Researcher: The target is a DUF4160 domain-containing protein from Bacteroidota, possibly just one domain of it, and the binder is a nanobody.

Target sequence: MPTISIIDSIKIDVYSREHPPPHFHAIYAEYEELIIISTLETYQGELPKTQRKKVIKWAKGREDILLENFKRLNPRL

Starting nanobody: QLQLQESGPGLVKPSETLSLTCTVSGGSSKSYFLNVGWIRQPPGKGLEWIGDIYAGENTDYNPSLENRVTISVDTSKNQFSLKLSSVTAADTAVYYCARLRHDDYGRTRVSVRGQGTLVTVSS

Structure prediction before any mutation:
Amino acid sequence: MPTISIIDSIKIDVYSREHPPPHFHAIYAEYEELIIISTLETYQGELPKTQRKKVIKWAKGREDILLENFKRLNPRL
Amino acid sequence: QLQLQESGPGLVKPSETLSLTCTVSGGSSKSYFLNVGWIRQPPGKGLEWIGDIYAGENTDYNPSLENRVTISVDTSKNQFSLKLSSVTAADTAVYYCARLRHDDYGRTRVSVRGQGTLVTVSS
Repeated sequence: MPTISIIDSIKIDVYSREHPPPHFHAIYAEYEELIIISTLETYQGELPKTQRKKVIKWAKGREDILLENFKRLNPRL
Repeated sequence: QLQLQESGPGLVKPSETLSLTCTVSGGSSKSYFLNVGWIRQPPGKGLEWIGDIYAGENTDYNPSLENRVTISVDTSKNQFSLKLSSVTAADTAVYYCARLRHDDYGRTRVSVRGQGTLVTVSS
């Protein structure tokens, strides 16, 4: 349900009851990075370099879809 | 291996402030501090969520405690803290620090918990 996509074992999640700015979670093993949807910059956390590149490559061009999911799950924001 | 350890006074007088620190060790990932918080267990009762801090700046507190609680993070020391002001005997509990993560249904769950420290509030 929160998982938007799985990219080479990297989970892309958007959660309810979140905080601004609009962001998504990229989860790989023990790593987790929160990425700002509008800029694709790190909000907090980290991923290994290879996985981060895959996530950013996937997210480019999908910012509107990610934002729509964030707004749907966080309607008061 | 990620480990969390509580430290602070085990005895606090009524009306004073309970102050605890959680030290994070066994890893170096910035991911440790994405969502950290505190829970407690009063004697003979279940676990009670106190609050958490998300992304180093966004706090959520249990409404029953929110006027008395502050949670903060010091990433330079690999620590986060709890302050609970104006304590009474009802605040006697085992206090646990925790790292939180979302489960497969998007609910926030404890992923790593410290061993706990008993804090007694005694007049």

Where is the site?

Modeller: It spans target strands carrying Lys11, His23, His25, Tyr31, Glu32 and Leu34, and loops including Tyr15 to His19, Ala29 to Glu30 and Tyr43 to Glu46. Numbering is sequential along each chain, without an antibody scheme. All structures and changes in binding here are computed, and none is confirmed by measurement.

Researcher: How does the nanobody fare with p.Leu34Ile + p.Asn35Tyr + p.Ser111Asp?

Modeller: It comes out far ahead in the prediction and becomes the best design so far, which is always the basis for building and judging the next candidate. In CDR1, Ile34 meets target Glu32, Leu34, Gln44 and Gly45, as leucine does. Binder positions 35 and 111 have no stable target contact before or after, while binder Tyr54 gains packing against target Glu18. These contacts hardly explain the margin, and no single replacement can be credited.

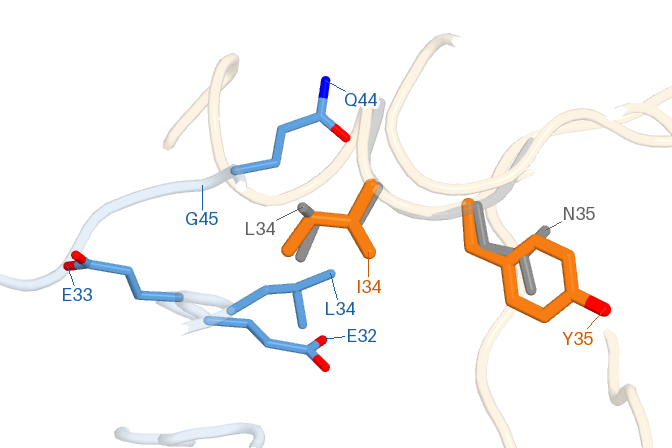
The replacements p.Leu34Ile + p.Asn35Tyr, old side chains gray and new ones orange, with target Glu32, Leu34, Gln44 and Gly45 in blue. Dashes in these pictures mark polar contacts in a single prediction; the discussion ignores those that don't recur across predictions.

Researcher: What about p.His102Met, in CDR3?

Modeller: That comes out far behind. Histidine rests against target Tyr15, whereas with methionine the nanobody cannot be placed reliably. Hydrophobic contact alone may be insufficient here.

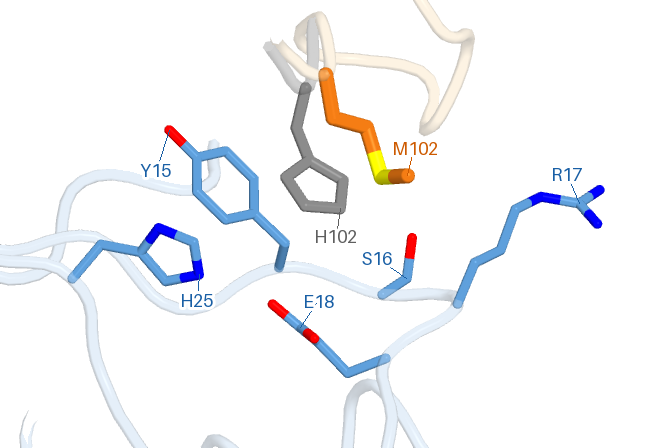
The p.His102Met variant laid onto the earlier pose, with target Tyr15 to Glu18 and His25.

Researcher: And p.Ile34Leu + p.His102Pro?

Modeller: The prediction puts it far behind. No dependable pose shows what becomes of the contacts with target Tyr15 or around target Leu34. Proline restricts the backbone and might distort CDR3, but its effect is not isolated.

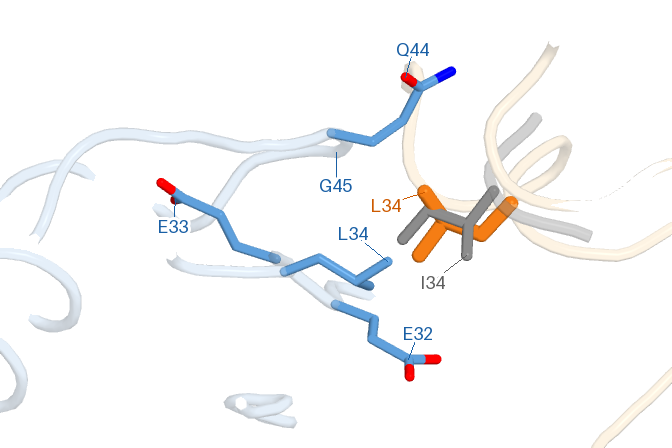
The p.Ile34Leu replacement with target Glu32, Leu34 and Gln44.

Researcher: What does p.Gly106Asp do?

Modeller: It comes out ahead and is carried forward. Glycine only grazes target Ser16 and Arg17. Aspartate lies against target Tyr15 and Ser16, hydrogen-bonds to the side chain and backbone of Ser16, and engages Arg17 through a salt bridge and its own backbone. A short acidic side chain appears to suit this polar loop.

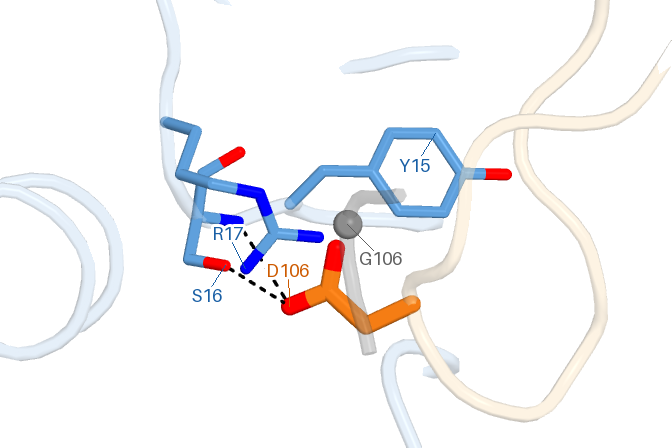
The p.Gly106Asp replacement with target Tyr15, Ser16 and Arg17.

Researcher: How about p.His102Phe?

Modeller: It falls far behind in the prediction. Histidine's contact with target Tyr15 gives way to an uncertain pose. Phenylalanine keeps an aromatic ring but lacks the nitrogens, which suggests that polarity matters here.

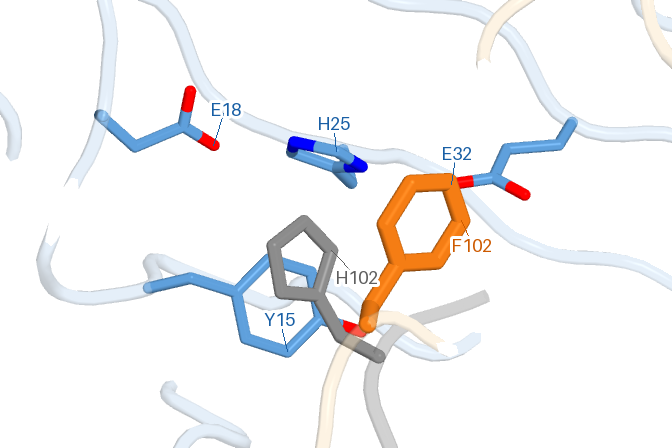
The p.His102Phe variant laid onto the earlier pose, with target Tyr15, Glu18, His25 and Glu32.

Researcher: Where does p.Ser28Asn + p.Ser31Ala + p.Asp104Thr land?

Modeller: Far behind. Binder positions 28 and 31 keep their packing, but Asn28 lacks serine's hydrogen bond to target Glu46, and Ala31 lacks those to the backbone of target Glu32 and Glu46. Thr104 gives up the salt bridge to target Lys11. These polar losses probably outweigh a new bridge between binder Lys30 and target Glu46.

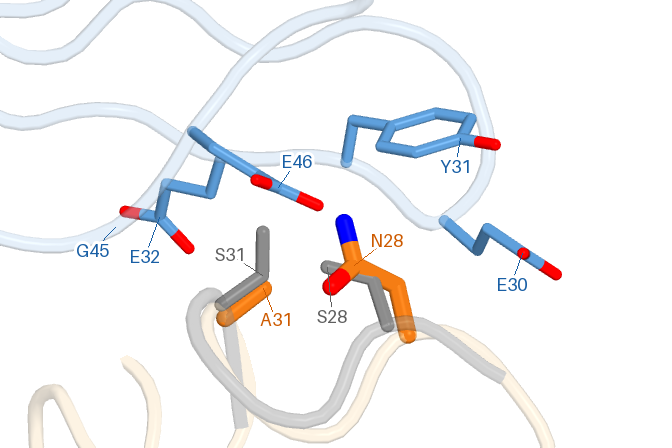
The replacements p.Ser28Asn + p.Ser31Ala with target Tyr31, Glu32 and Glu46.

Researcher: And p.Tyr32Ala?

Modeller: This candidate comes out ahead and is now the best design so far. The tyrosine only brushes target Glu30, and alanine makes no lasting contact. Binder Ser28 loses packing against target Glu46, and binder Asn58 its hydrogen bond to target Tyr43, so the contacts do not explain the gain.

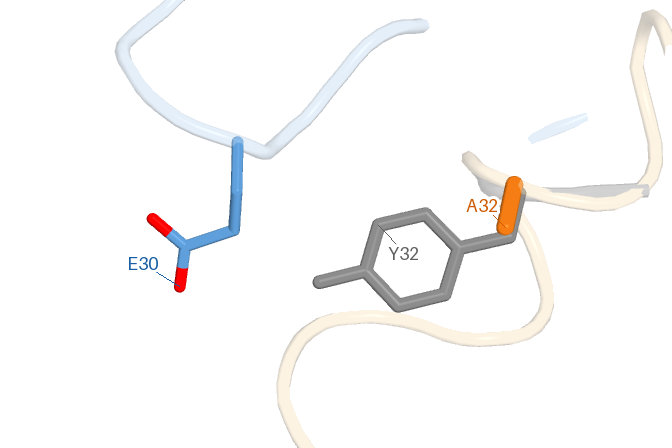
The p.Tyr32Ala replacement with target Glu30.

Researcher: What happens with p.Gly27Ile + p.Ile34Leu + p.Arg107Tyr?

Modeller: It comes out behind. Ile27 settles against target Glu30 and Tyr31, where glycine only skims Glu30. Leu34 keeps the same partners, and position 107 stays marginal to target Arg17. Binder Arg99 and Arg101 gain hydrogen bonds to the target backbone, but Ser28, Lys30 and Ser31 each lose some packing, so CDR1 may sit less well.

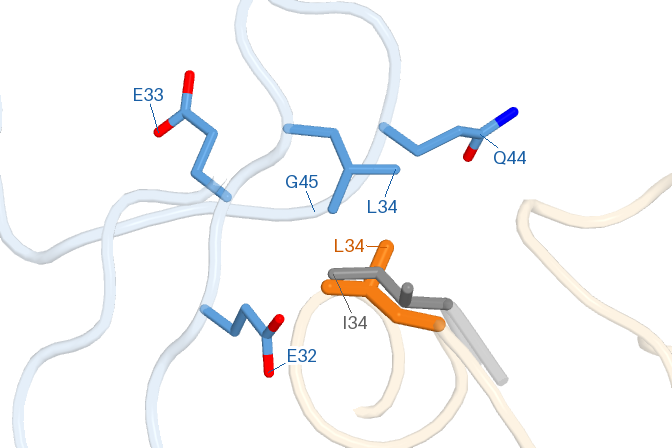
The p.Ile34Leu replacement with target Glu32, Leu34, Gln44 and Gly45.

Researcher: And with p.Ser28Met + p.His102Gln?

Modeller: The pair ends up far behind. Met28 trades the hydrogen bond to target Glu46 for contact with Glu30. Gln102 stays against target Tyr15 and bonds to Glu18, but the pose shifts, and binder Arg101 and Asp104 lose their salt bridges. Either replacement could be responsible.

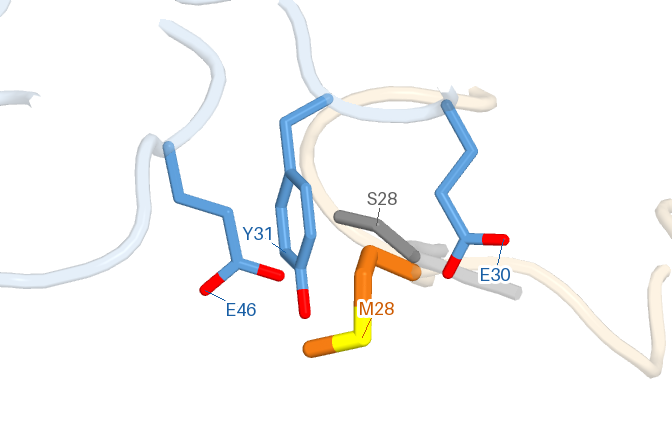
The p.Ser28Met replacement with target Glu30, Tyr31 and Glu46.

Researcher: How does p.Lys30Gly + p.Ser31Met compare?

Modeller: It comes out far behind in the prediction. Gly30 exchanges lysine's packing against target Gly45 and Glu46 for a backbone hydrogen bond with Gly45. Met31 loses serine's bonds to the target backbone, and binder Ala55 loses its bond to target Gln44. As with alanine, the missing hydroxyl at 31 is a plausible but unisolated cause.

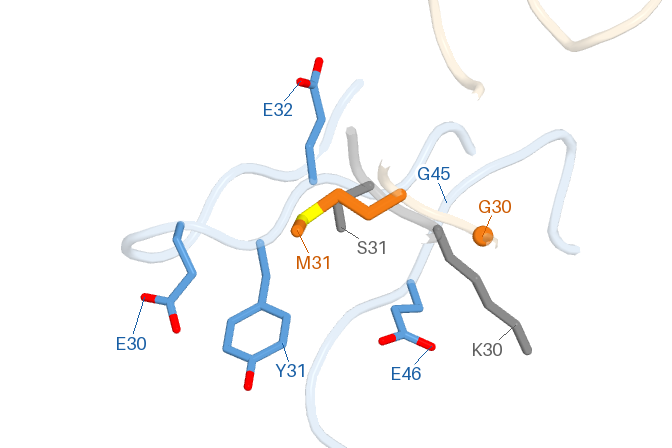
The replacements p.Lys30Gly + p.Ser31Met with target Tyr31, Glu32, Gly45 and Glu46.

Researcher: What about p.Arg101Gln?

Modeller: That lands far behind. Arginine forms a salt bridge with target Glu32 and bonds to the backbone of Glu30, while the shorter, neutral glutamine scarcely reaches Glu32. This acidic stretch seems to favor a long, positive side chain.

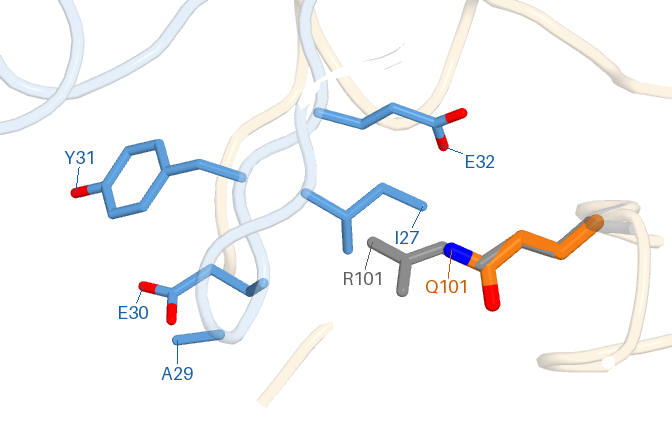
The p.Arg101Gln replacement with target Ile27 and Ala29 to Glu32.

Researcher: And p.Asn58Gly + p.His102Pro + p.Asp106Gly?

Modeller: The prediction places it far behind. It replaces side chains that meet target His19, Tyr15, Ser16 and Arg17, and no trustworthy pose emerges. The cost cannot be divided among the replacements.

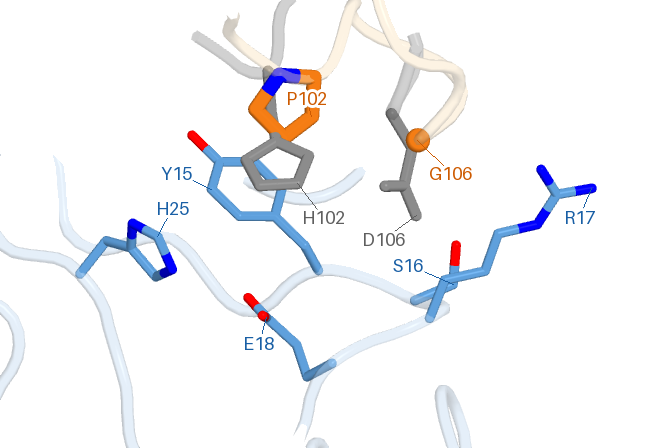
The replacements p.His102Pro + p.Asp106Gly with target Tyr15 to Glu18 and His25.

Researcher: What about p.His102Arg + p.Asp106Gly?

Modeller: It comes out ahead, and both replacements are carried forward. Gly106 surrenders aspartate's bonds to target Ser16 and Arg17, but Arg102 bonds to the backbone of both while keeping the contact with Tyr15. Binder Arg99 also gains a bond to the backbone of target Glu30. Arginine, a long hydrogen-bond donor, may take over the hold on that loop, though it is not tested alone.

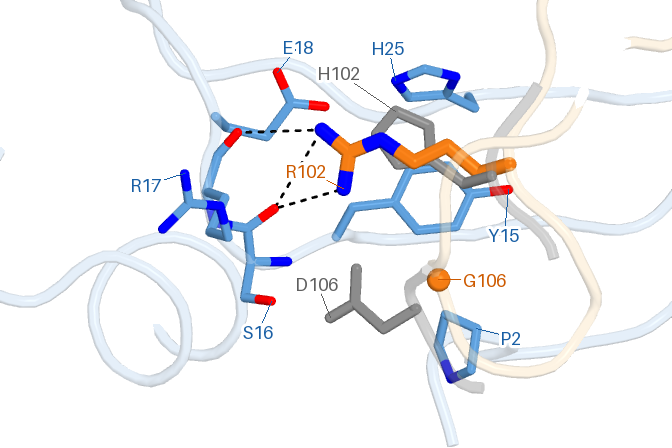
The replacements p.His102Arg + p.Asp106Gly with target Pro2 and Tyr15 to Glu18.

Researcher: How does p.Arg99Ala fare?

Modeller: It drops far behind. Alanine's side chain cannot make arginine's bond to the backbone of target Glu30, and the modelled placement becomes unreliable. The arginine might also support the shape of CDR3.

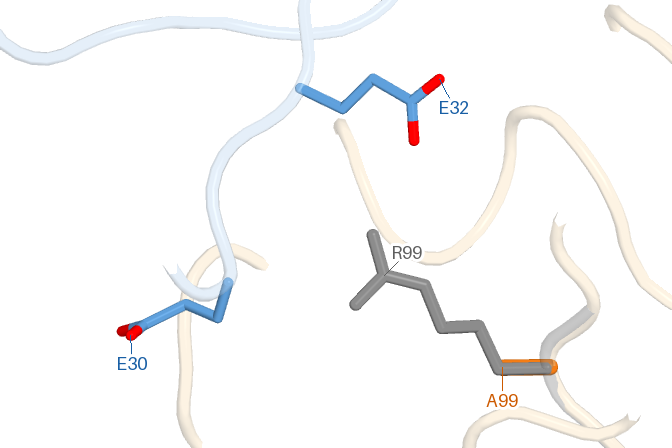
The p.Arg99Ala variant laid onto the earlier pose, with target Glu30 and Glu32.

Researcher: And p.Ser28Arg?

Modeller: This comes out far behind. Arginine gains a salt bridge with target Glu30 but abandons Glu46, and binder Arg99 and Arg101 lose their bonds to the target backbone. A small hydroxyl probably fits here without disturbing neighboring contacts.

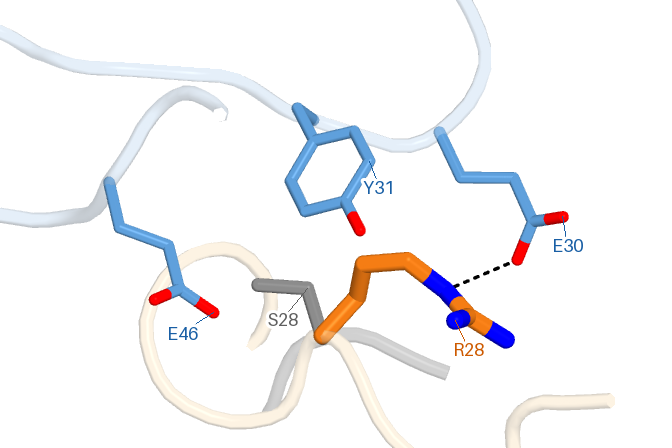
The p.Ser28Arg replacement with target Glu30, Tyr31 and Glu46.

Researcher: What does p.Ile34Leu do by itself?

Modeller: It comes out behind in the prediction. Both isomers touch target Glu32, Leu34, Gln44 and Gly45, so the contacts do not separate them. Isoleucine's branching near the backbone may fit better.

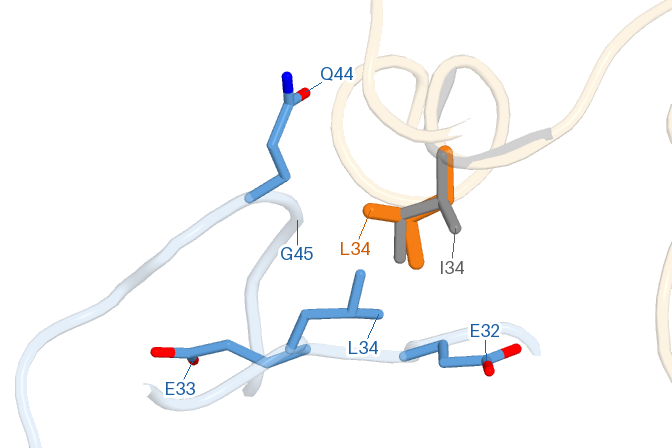
The p.Ile34Leu replacement with target Glu32 to Leu34, Gln44 and Gly45.

Researcher: And p.Ile34Val + p.Ala55Tyr?

Modeller: Together they fall far behind. The smaller valine loses target Glu32 and Gly45. Tyr55 keeps alanine's contacts and adds hydrogen bonds to target Glu18 and His23, but binder Tyr54 loses packing against target Glu18 and His19. The adjacent tyrosines may compete for space, though valine could also contribute.

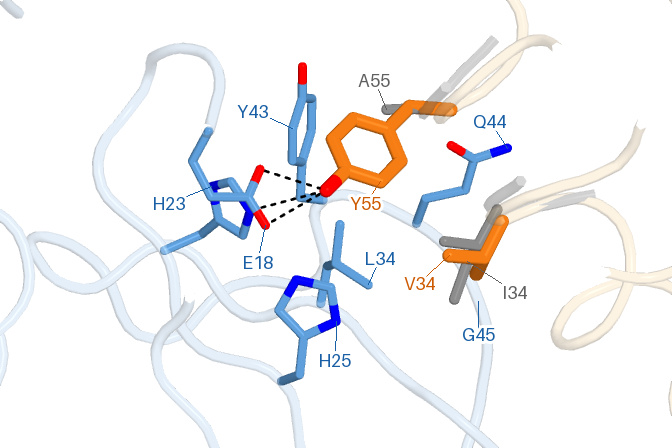
The replacements p.Ile34Val + p.Ala55Tyr with target Glu18, His23, Leu34, Tyr43 and Gln44.

Researcher: How about p.Arg99Lys?

Modeller: It comes out far behind. Lysine loses the bond to target Glu30 and finds no stable partner, while binder Arg101 loses its salt bridge to target Glu32. New contacts elsewhere, including binder Arg102 with target Glu18, do not compensate. Arginine's reach and guanidinium group seem to matter beyond charge.

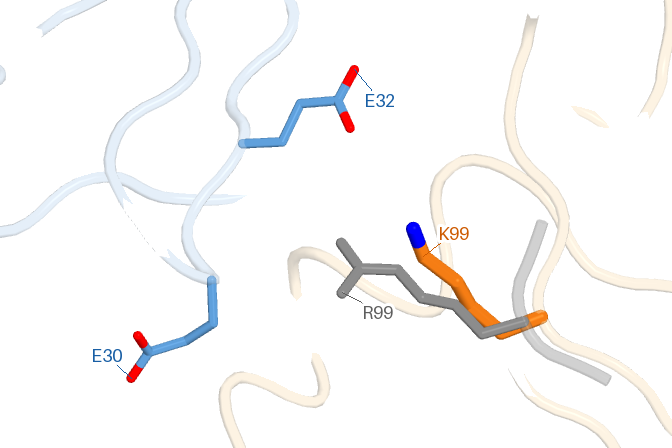
The p.Arg99Lys replacement with target Glu30 and Glu32.

Researcher: Which design ranks highest overall?

Modeller: The one carrying p.Tyr32Ala + p.Leu34Ile + p.Asn35Tyr + p.His102Arg + p.Ser111Asp, with position 106 back at glycine. It comes out far ahead of the start, with a confidently predicted interface.

Its sequence: QLQLQESGPGLVKPSETLSLTCTVSGGSSKSAFIYVGWIRQPPGKGLEWIGDIYAGENTDYNPSLENRVTISVDTSKNQFSLKLSSVTAADTAVYYCARLRRDDYGRTRVDVRGQGTLVTVSS

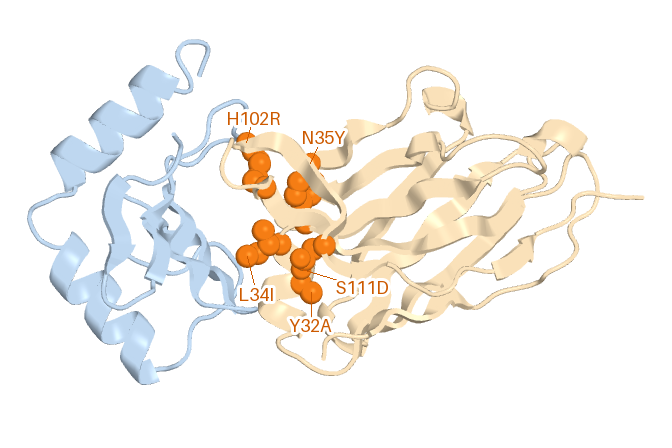
The whole final complex, target pale blue and binder pale orange, with side chains that differ from the start as orange spheres.

Researcher: What does this target want from a binder?

Modeller: In CDR3, the predictions favor arginines at 99 and 101 facing target Ala29 to Glu32. For the target's Tyr15 to Arg17 loop they favor hydrogen bonding, from Arg102 with Gly106 or, less well, His102 with Asp106. In CDR1 they favor isoleucine at 34, alanine over tyrosine at 32, and serines at 28 and 31 near target Glu46. Support for Ser31, and for Asp104 opposite target Lys11, comes only from combined replacements. In CDR2, Tyr54 bonds to target Glu18, His23 and His25 but is never varied, and a small Ala55 may leave it room.

The predictions argue against methionine, phenylalanine or proline at 102, bulky side chains at 28 or 31, and even lysine at 99. They also warn against adding a contact at the expense of those around it.